# Designing a minibinder against Cu-Zn superoxide dismutase

An arginine, long and positively charged, stands between two prolines in a surface loop of the target, a Cu-Zn superoxide dismutase from the fungal group Dikarya. Facing it is a helical minibinder of 66 residues. All structures and binding effects described here are computed predictions, with no laboratory measurement behind them.

Target sequence: MVKAVTVLRGDAKVSGTVIFEQASEGAPTTITYDITGNDANAKRGFHIHTFGDNTNGCTSAGPHFNPFGKTHGAPSDEARHVGDLGNIETDAQGNAKGTITDSLVQLIGPNSVIGRTVVVHAGTDDLGKGDNEESLKTGNAGPRPACGVIGISS

Starting binder sequence: GLMSFDEFEEFVERELERARREGQYDAAEFYIDILWLLRRYARGDPEKLEKYQRMVEEYRRRYLGQ

Here is the predicted structure of the unmutated complex.
């Protein structure tokens, strides 16, 4: 069992925690999030970005983590970035709390997401189905109000 | 040097337009992010205004050769 965590911070009021748990190499990773401070009743892009480098805000984290050279998609699509976790959905209070189980996100092995960055976006991820070229790169999810580097947890 | 809020907003807007015209789409994404932050968090907050100016300076130095 490997556990990793991140604390999402930024200048926006969006903040929270994301917990990753993986039983063994190749097993699915369970991703549990508890995020507050969003707009109510919204969908917000939720992605793992390549670099654990927040030295210039969330921009220095770079693009979605994409070790296999695919285009952006929904988590259920075969063509997707490893970091493509879709949208989190906020309730009437602007809170998003839930669990994702994902087979491409790994904590163990050469494509481990430990040391990379989680970003919660200010816009909605179009899941690669938008009408422009940017849809296949970023999902048109927009600005990066909060992010955090994924670290090993006990 | 450091700019006022209005000067900085106008500067970033011009840089965004330039980035789009020149096909610098990564820079355009960065400037959009800065405008979003600036408009929401730097009004009446000189520390945030300075922070965002330093972020633009660092981005330009790191990626645009400025």
């Amino acid at each position: 069992m490997v556990k990793a965590v991140t604390v999402l911070r930024g200048d926006a009021k969006v903040s929270g925690t994301v917990i990753f748990e993986q039983a063994s190499e190749g097993a699915p990773t369970t991703i549990t999030y508890d995020i507050t401070g969003n707009d109510a009743n919204a969908k917000r892009g939720f992605h793992i970005h390549t670099f654990g480098d927040n030295t210039n805000g969330c921009t220095s984290a770079g693009p979605h983590f994409n070790p296999f050279g695919k285009t952006h998609g929904a988590p259920s699509d075969e063509a997707r970035h490893v970091g493509d976790l879709g949208n989190i959905e906020t309730d009437a209070q602007g809170n998003a709390k839930g669990t994702i189980t994902d087979s491409l996100v790994q904590l163990i092995g050469p494509n481990s997401v430990i040391g990379r960055t989680v970003v919660v976006h200010a816009g909605t991820d179009d899941l690669g189905k938008g009408d422009n070229e940017e849809s296949l790169k970023t999902g048109n999810a927009g600005p990066r109000p909060a992010c955090g580097v994924i670290g090993i947890s006990s | 040097g450091l700019m006022s809020f209005d000067e900085f907003e106008e500067f970033v807007e011009r840089e965004l337009e330039r980035a789009r015209r020149e096909g610098q789409y990564d820079a355009a994404e960065f400037y959009i992010d800065i405008l979003w932050l600036l408009r929401r968090y730097a009004r009446g907050d000189p520390e945030k205004l300075e922070k965002y100016q330093r972020m633009v300076e660092e981005y330009r130095r790191r990626y645009l050769g400025q």

That arginine is target R144. The binder's second helix meets it through E29 and D33, while binder W36 rests against target A12, A122, P143 and P145. The third helix reaches target D11 and the stretch from D53 to T59. In each round, a script makes substitutions in the best design so far, called the parent sequence, and the variant is compared with that parent.

## Around target R144 and T59

Round 1 makes E29W in the binder's second helix, and predicted affinity is lower. The glutamate forms a salt bridge with target R144, whereas the tryptophan lies against target E134 and hydrogen bonds to it. Binder D33 also loses its hydrogen bond to the R144 backbone. The new contact apparently cannot repay a weakened hold on the arginine.

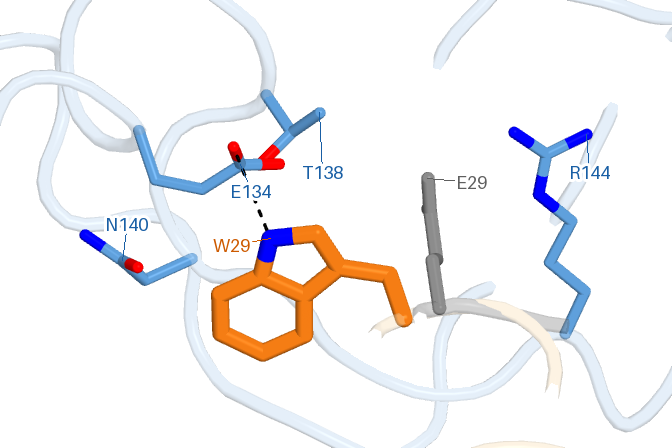
E29W with target E134, T138, N140 and R144, showing the old side chain in gray, the new one in orange and target residues in blue. Each close-up shows one of several predicted models, with close polar atoms joined by dashes; only those that persist from model to model count as bonds in the text.

Round 2 combines E29A/F30Y/K48I, for a large predicted loss. In the parent, E29 pairs with target R144, F30 leans on target T59, and K48, in the third helix, only grazes target D11. The variant cannot be placed reliably on the target. Losing the acid is a plausible cause, but the substitutions cannot be judged separately.

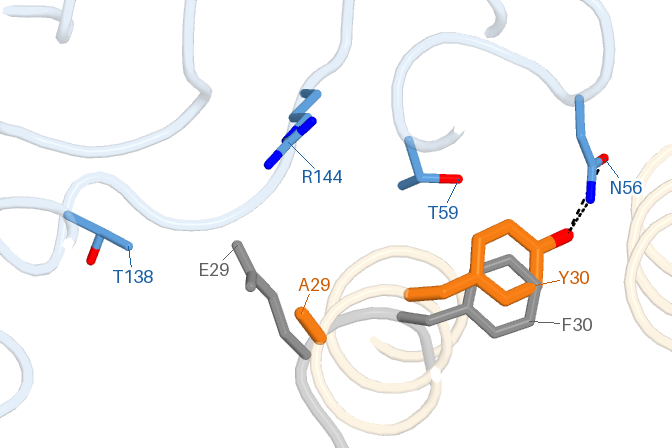
E29A and F30Y beside target N56, T59, T138 and R144.

With Y59I/Y63F in round 3, predicted affinity is far lower. Both positions lie in the third helix, where binder Y59 packs against target T59 and Y63 has no lasting contact. Isoleucine shortens one side chain and phenylalanine removes the other's hydroxyl. No dependable binding geometry emerges, and the old contacts do little to explain why.

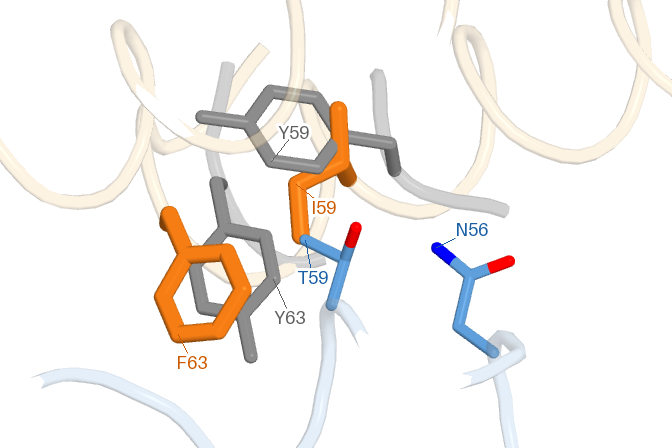
Y59I and Y63F near target N56 and T59.

F30W/I32V/D33E, in round 4, also brings a large predicted loss. Along the second helix, F30 touches target T59, I32 touches target P143, and D33 lies against P143 while hydrogen bonding to T59 and the R144 backbone. The variant's placement is uncertain. Even conservative substitutions alter reach and bulk, which may matter in such a closely fitted patch.

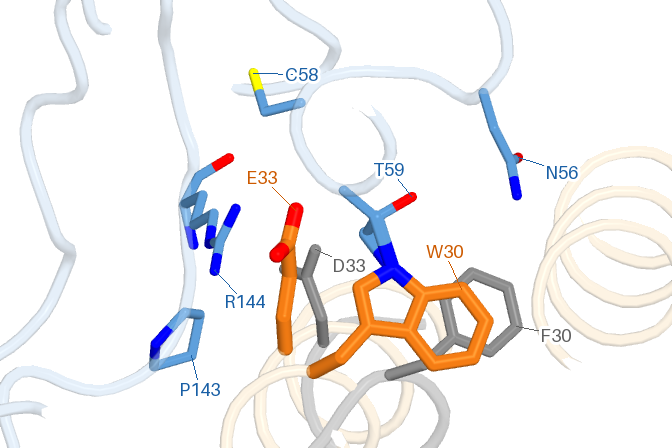
D33E and F30W among target N56, C58, T59, P143 and R144.

## Target D11 and the neighboring loops

Round 5 introduces Y41K/Y52H, and the result is a predicted loss. Binder Y41, in the second helix, covers target D11 and A12; lysine stays against D11 and hydrogen bonds to its backbone, but leaves A12. In the third helix, Y52 packs against and hydrogen bonds to D11, while histidine makes no steady contact.

Elsewhere, binder R20 gains a salt bridge to target E134 and binder L37 settles against D11. However, the binder's W36 loses target A122, its K51 loses a salt bridge to D11, and its M55 loses a backbone hydrogen bond to target N56. The two tyrosines together may help seat this whole side.

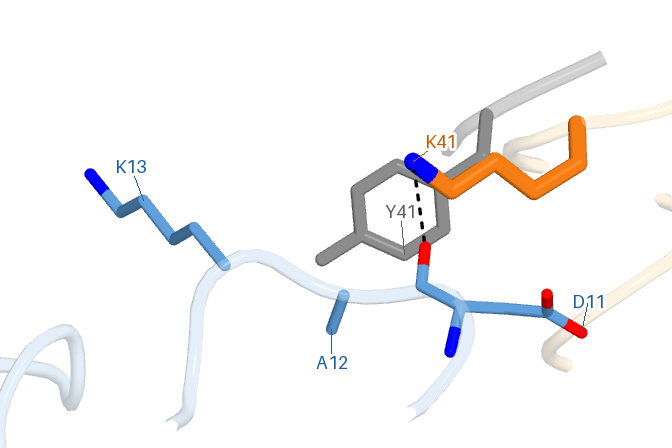
Y41K next to target D11, A12 and K13.

Predicted affinity is much lower for Y41F/Y59I in round 6. The parent's tyrosines lie against target D11 and A12 (Y41) and target T59 (Y59). Both replacements are hydrophobic, but the model finds no convincing arrangement for the complex, so the effect of either remains unknown.

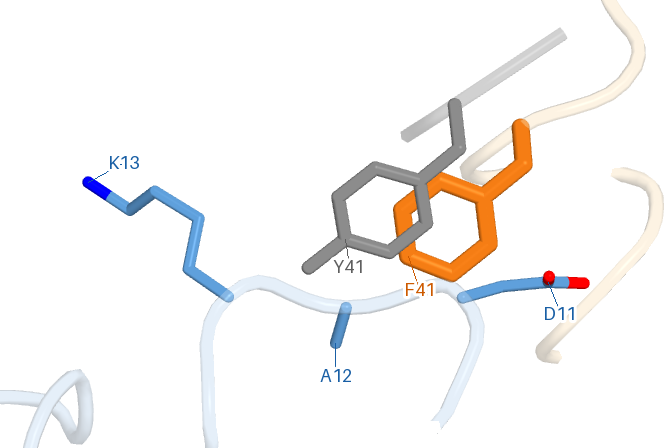
Y41F alongside target D11, A12 and K13.

Round 7 tries K51N/Y52K and gives a large predicted loss. Binder K51 normally forms a salt bridge with target D11, which Y52 also holds by a hydrogen bond. The variant has no trustworthy position on the target. Moving the positive charge one residue along a helix turns it by about 100 degrees, so the new lysine may be a poor stand-in.

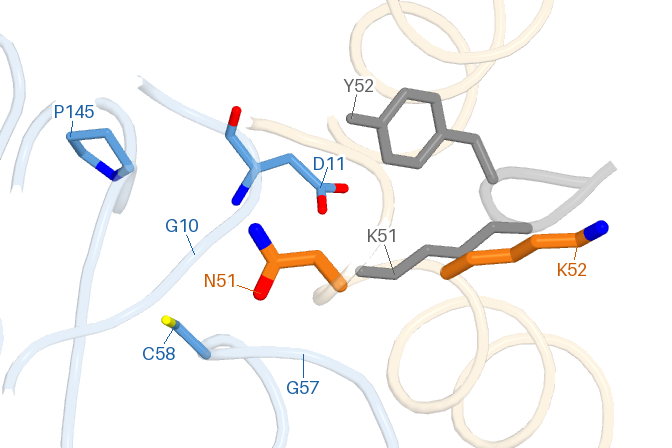
K51N and Y52K, with the variant laid onto the earlier design's pose, near target G10, D11, G57, C58 and P145.

In round 8, E29A/K51R/R62L leaves predicted affinity far lower. Each original residue makes a salt bridge: E29 to target R144, K51 to target D11, and R62, in the third helix, to target D53. R62 also hydrogen bonds to target T55. Arginine preserves the charge at 51, but alanine and leucine cannot form ion pairs, which could explain why no reliable complex is modelled.

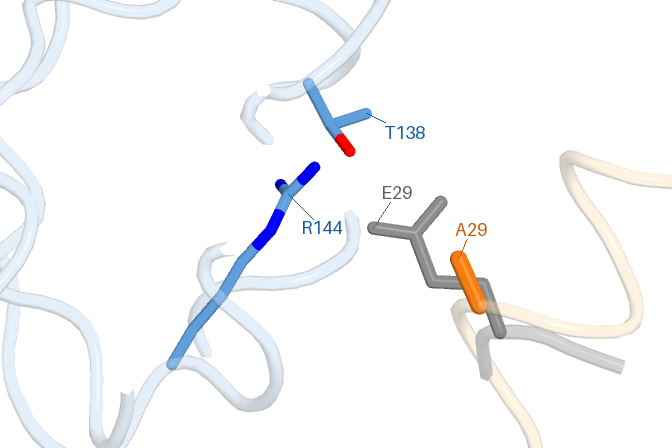
E29A beside target T138 and R144.

A large predicted loss follows L37E/K48R/K51H in round 9. In the parent, L37 of the second helix and K48 just brush target D11, while K51 pairs with its charge. The variant's docking is unresolved. Adding an acid near D11 while replacing a lysine with mostly neutral histidine probably makes a poorer electrostatic match.

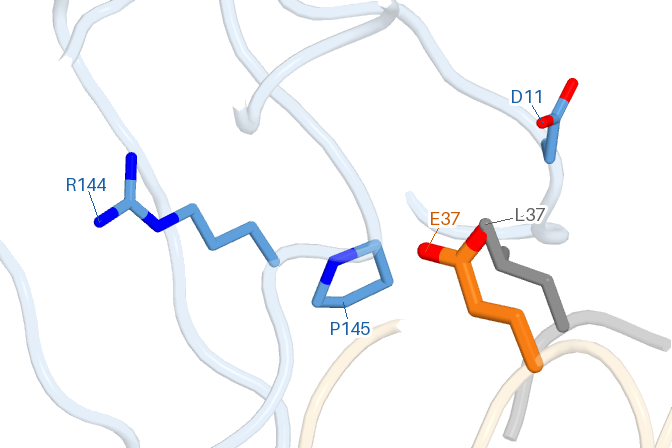
L37E with target D11, R144 and P145.

## Target T59, S60 and the helix around K137

Round 10 makes F30D alone, a predicted loss. Like the phenylalanine, the aspartate packs against target T59, and it adds a salt bridge to target R144. Meanwhile, binder Y59 loses its contact with T59. In this parent, the added ion pair seems insufficient to offset the reduced packing. The parent is still the starting sequence.

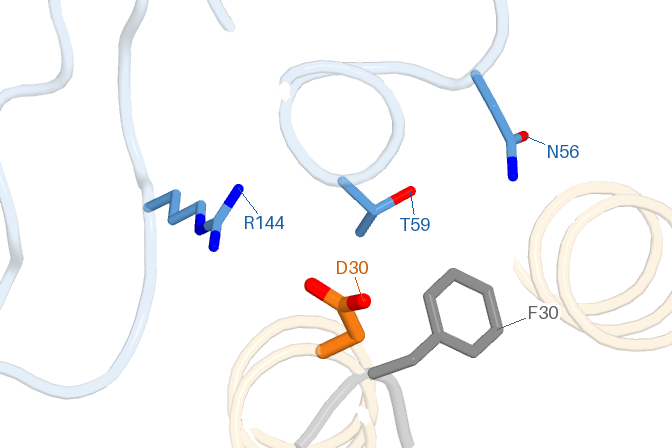
F30D near target N56, T59 and R144.

Round 11 pairs G1S/Y63F, and predicted affinity is higher. Neither glycine nor serine at the binder's N-terminus makes a steady contact. F63, however, packs against target S60, where the tyrosine had no lasting partner, and R20 in the binder's first helix gains a salt bridge to target E134.

Dropping the hydroxyl may let the ring settle on the surface, although G1S could contribute. Y63F was also part of round 3's predicted loss, so its companions evidently matter. Both substitutions enter the parent sequence.

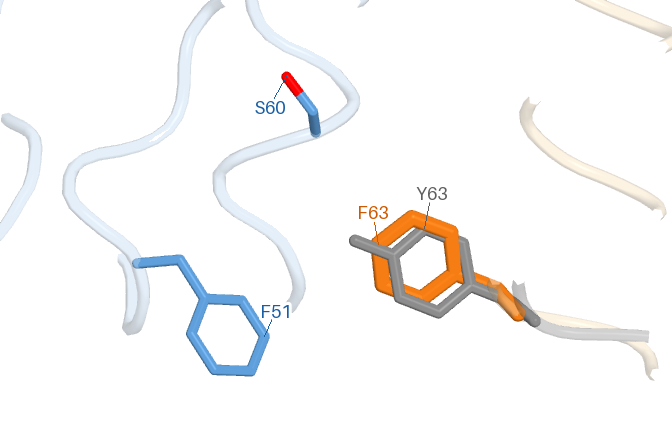
Y63F, with the old binder laid onto the new pose, beside target F51 and S60.

For D26E in round 12, predicted affinity is lower. In the current parent, D26 of the second helix lies against target K137 and forms a salt bridge with it. Glutamate touches target P63 instead. The charge is unchanged, so the extra methylene probably carries the carboxylate out of position. D26 stays.

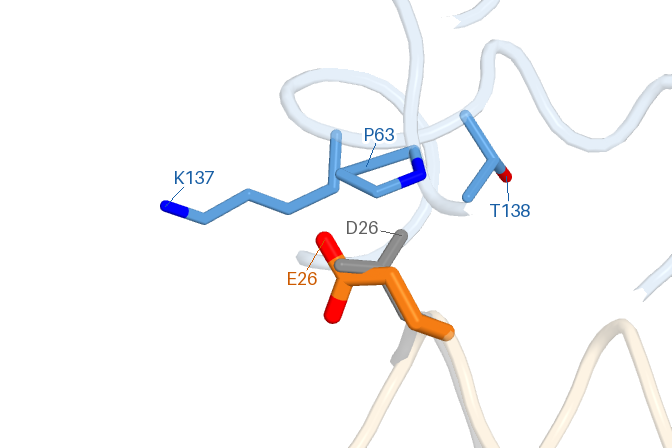
D26E among target P63, K137 and T138.

## Across the binding face, from target D11 to E134

Round 13 combines Q24E/F30D/Y41F for a predicted gain. Position 24, in a binder loop, has no persistent target contact before or after. D30 again keeps the packing on target T59 and adds a salt bridge to target R144. F41 covers target D11 and A12 as tyrosine did, suggesting that the hydroxyl is dispensable here. Binder I34 also comes against T59.

F30D alone was a predicted loss in round 10, but both its parent and its companions now differ, so no single substitution can take the credit. All three are carried forward.

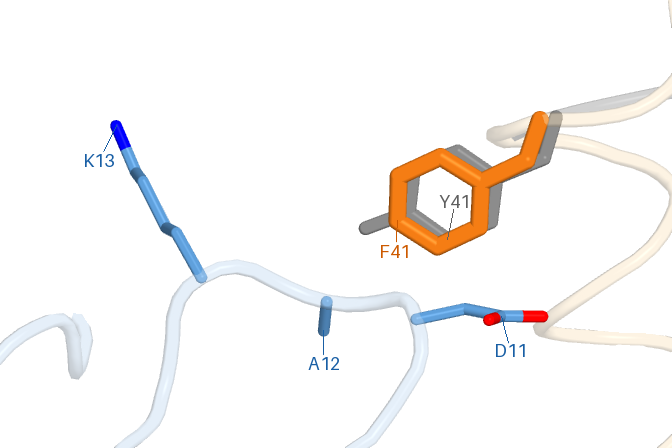
Y41F against target D11, A12 and K13.

R20Q, the only substitution in round 14, produces a large predicted loss. The parent's arginine reaches from the first helix to form a salt bridge with target E134. With the shorter, neutral glutamine, the binder can no longer be positioned with confidence. This suggests that the ion pair has become an important anchor, though the starting design lacked it.

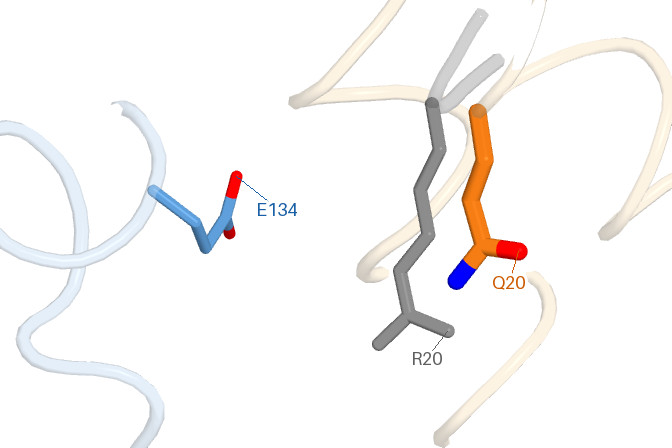
R20Q opposite target E134.

Round 15 tests D26N/K48M/F63A, and predicted affinity is far lower. In this parent, D26 pairs with target K137, K48 now pairs with target D11, and F63 rests on target S60. The variant yields no credible bound structure. Neutralizing both charges and removing the ring could each contribute.

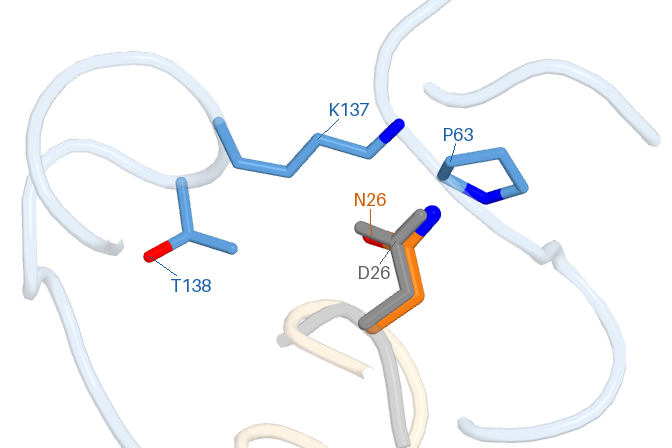
D26N, with the variant laid onto the earlier design's pose, near target P63, K137 and T138.

Round 16 makes Y59I by itself, and the outcome is a predicted gain. By now, binder Y59 only skims target N56 and T59, whereas the compact, branched isoleucine packs against T59. Binder R20 adds packing on target E134 and binder R62 on target S60, while the binder's I34 and F63 lose their contacts with T59 and S60, respectively.

The same substitution belonged to large predicted losses in rounds 3 and 6, both made on the starting sequence. Its benefit here probably depends on the other changes accumulated since. It is kept.

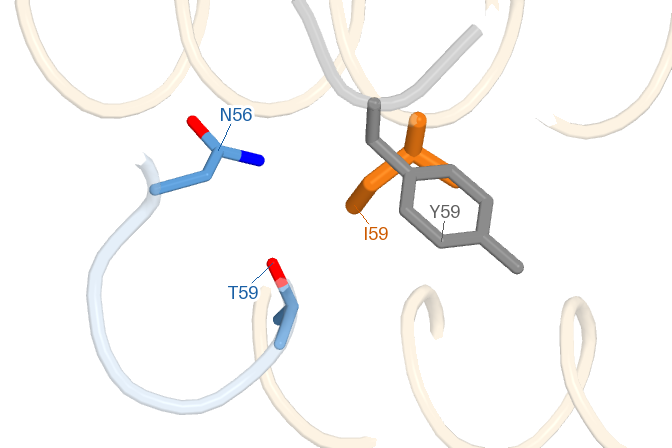
Y59I beside target N56 and T59.

## The whole interface

The best design is the one from round 16, carrying G1S/Q24E/F30D/Y41F/Y59I/Y63F. Its predicted affinity is far higher than that of the starting sequence, and its interface is modelled with confidence.

Final binder sequence: SLMSFDEFEEFVERELERARREGEYDAAEDYIDILWLLRRFARGDPEKLEKYQRMVEEIRRRFLGQ

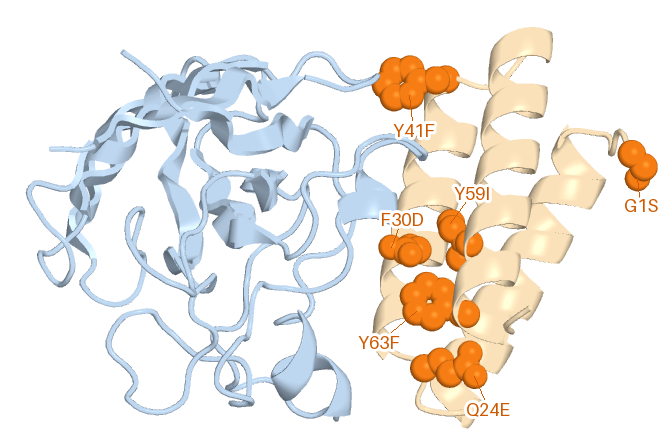
The final complex, with the target in pale blue, the binder in pale orange and side chains that differ from the start as orange spheres.

The predictions favor a hydrophobic center bordered by well-placed charges. Binder I32 and W36 cover the loop around target P143, and the aromatic F41 covers target D11 and A12. W36 was never varied, so its importance is inferred from contacts alone. Target T59 is met by compact side chains, binder D30, D33 and I59, though D30 and I59 appear in predicted gains only on later parents.

Around this center, the models favor an acid at binder 29 for target R144, with D33 hydrogen bonding to that arginine's backbone. They pair binder R20 with target E134, binder R62 with target D53, and binder K48 and K51 with target D11, which also takes a hydrogen bond from binder Y52. Binder Y25 engages target E133, E134 and K137, while binder M55 and E58 lie against target N56.

The clearest things to avoid, according to the predictions, are neutralizing R20, replacing E29 with a bulky aromatic, and lengthening D26, even though D26 is not among the final model's main contacts. Combined substitutions that strip away the binder's partners for target D11 are also disfavored. An added contact is no guarantee of a predicted gain, so each substitution is best judged in the sequence that will carry it.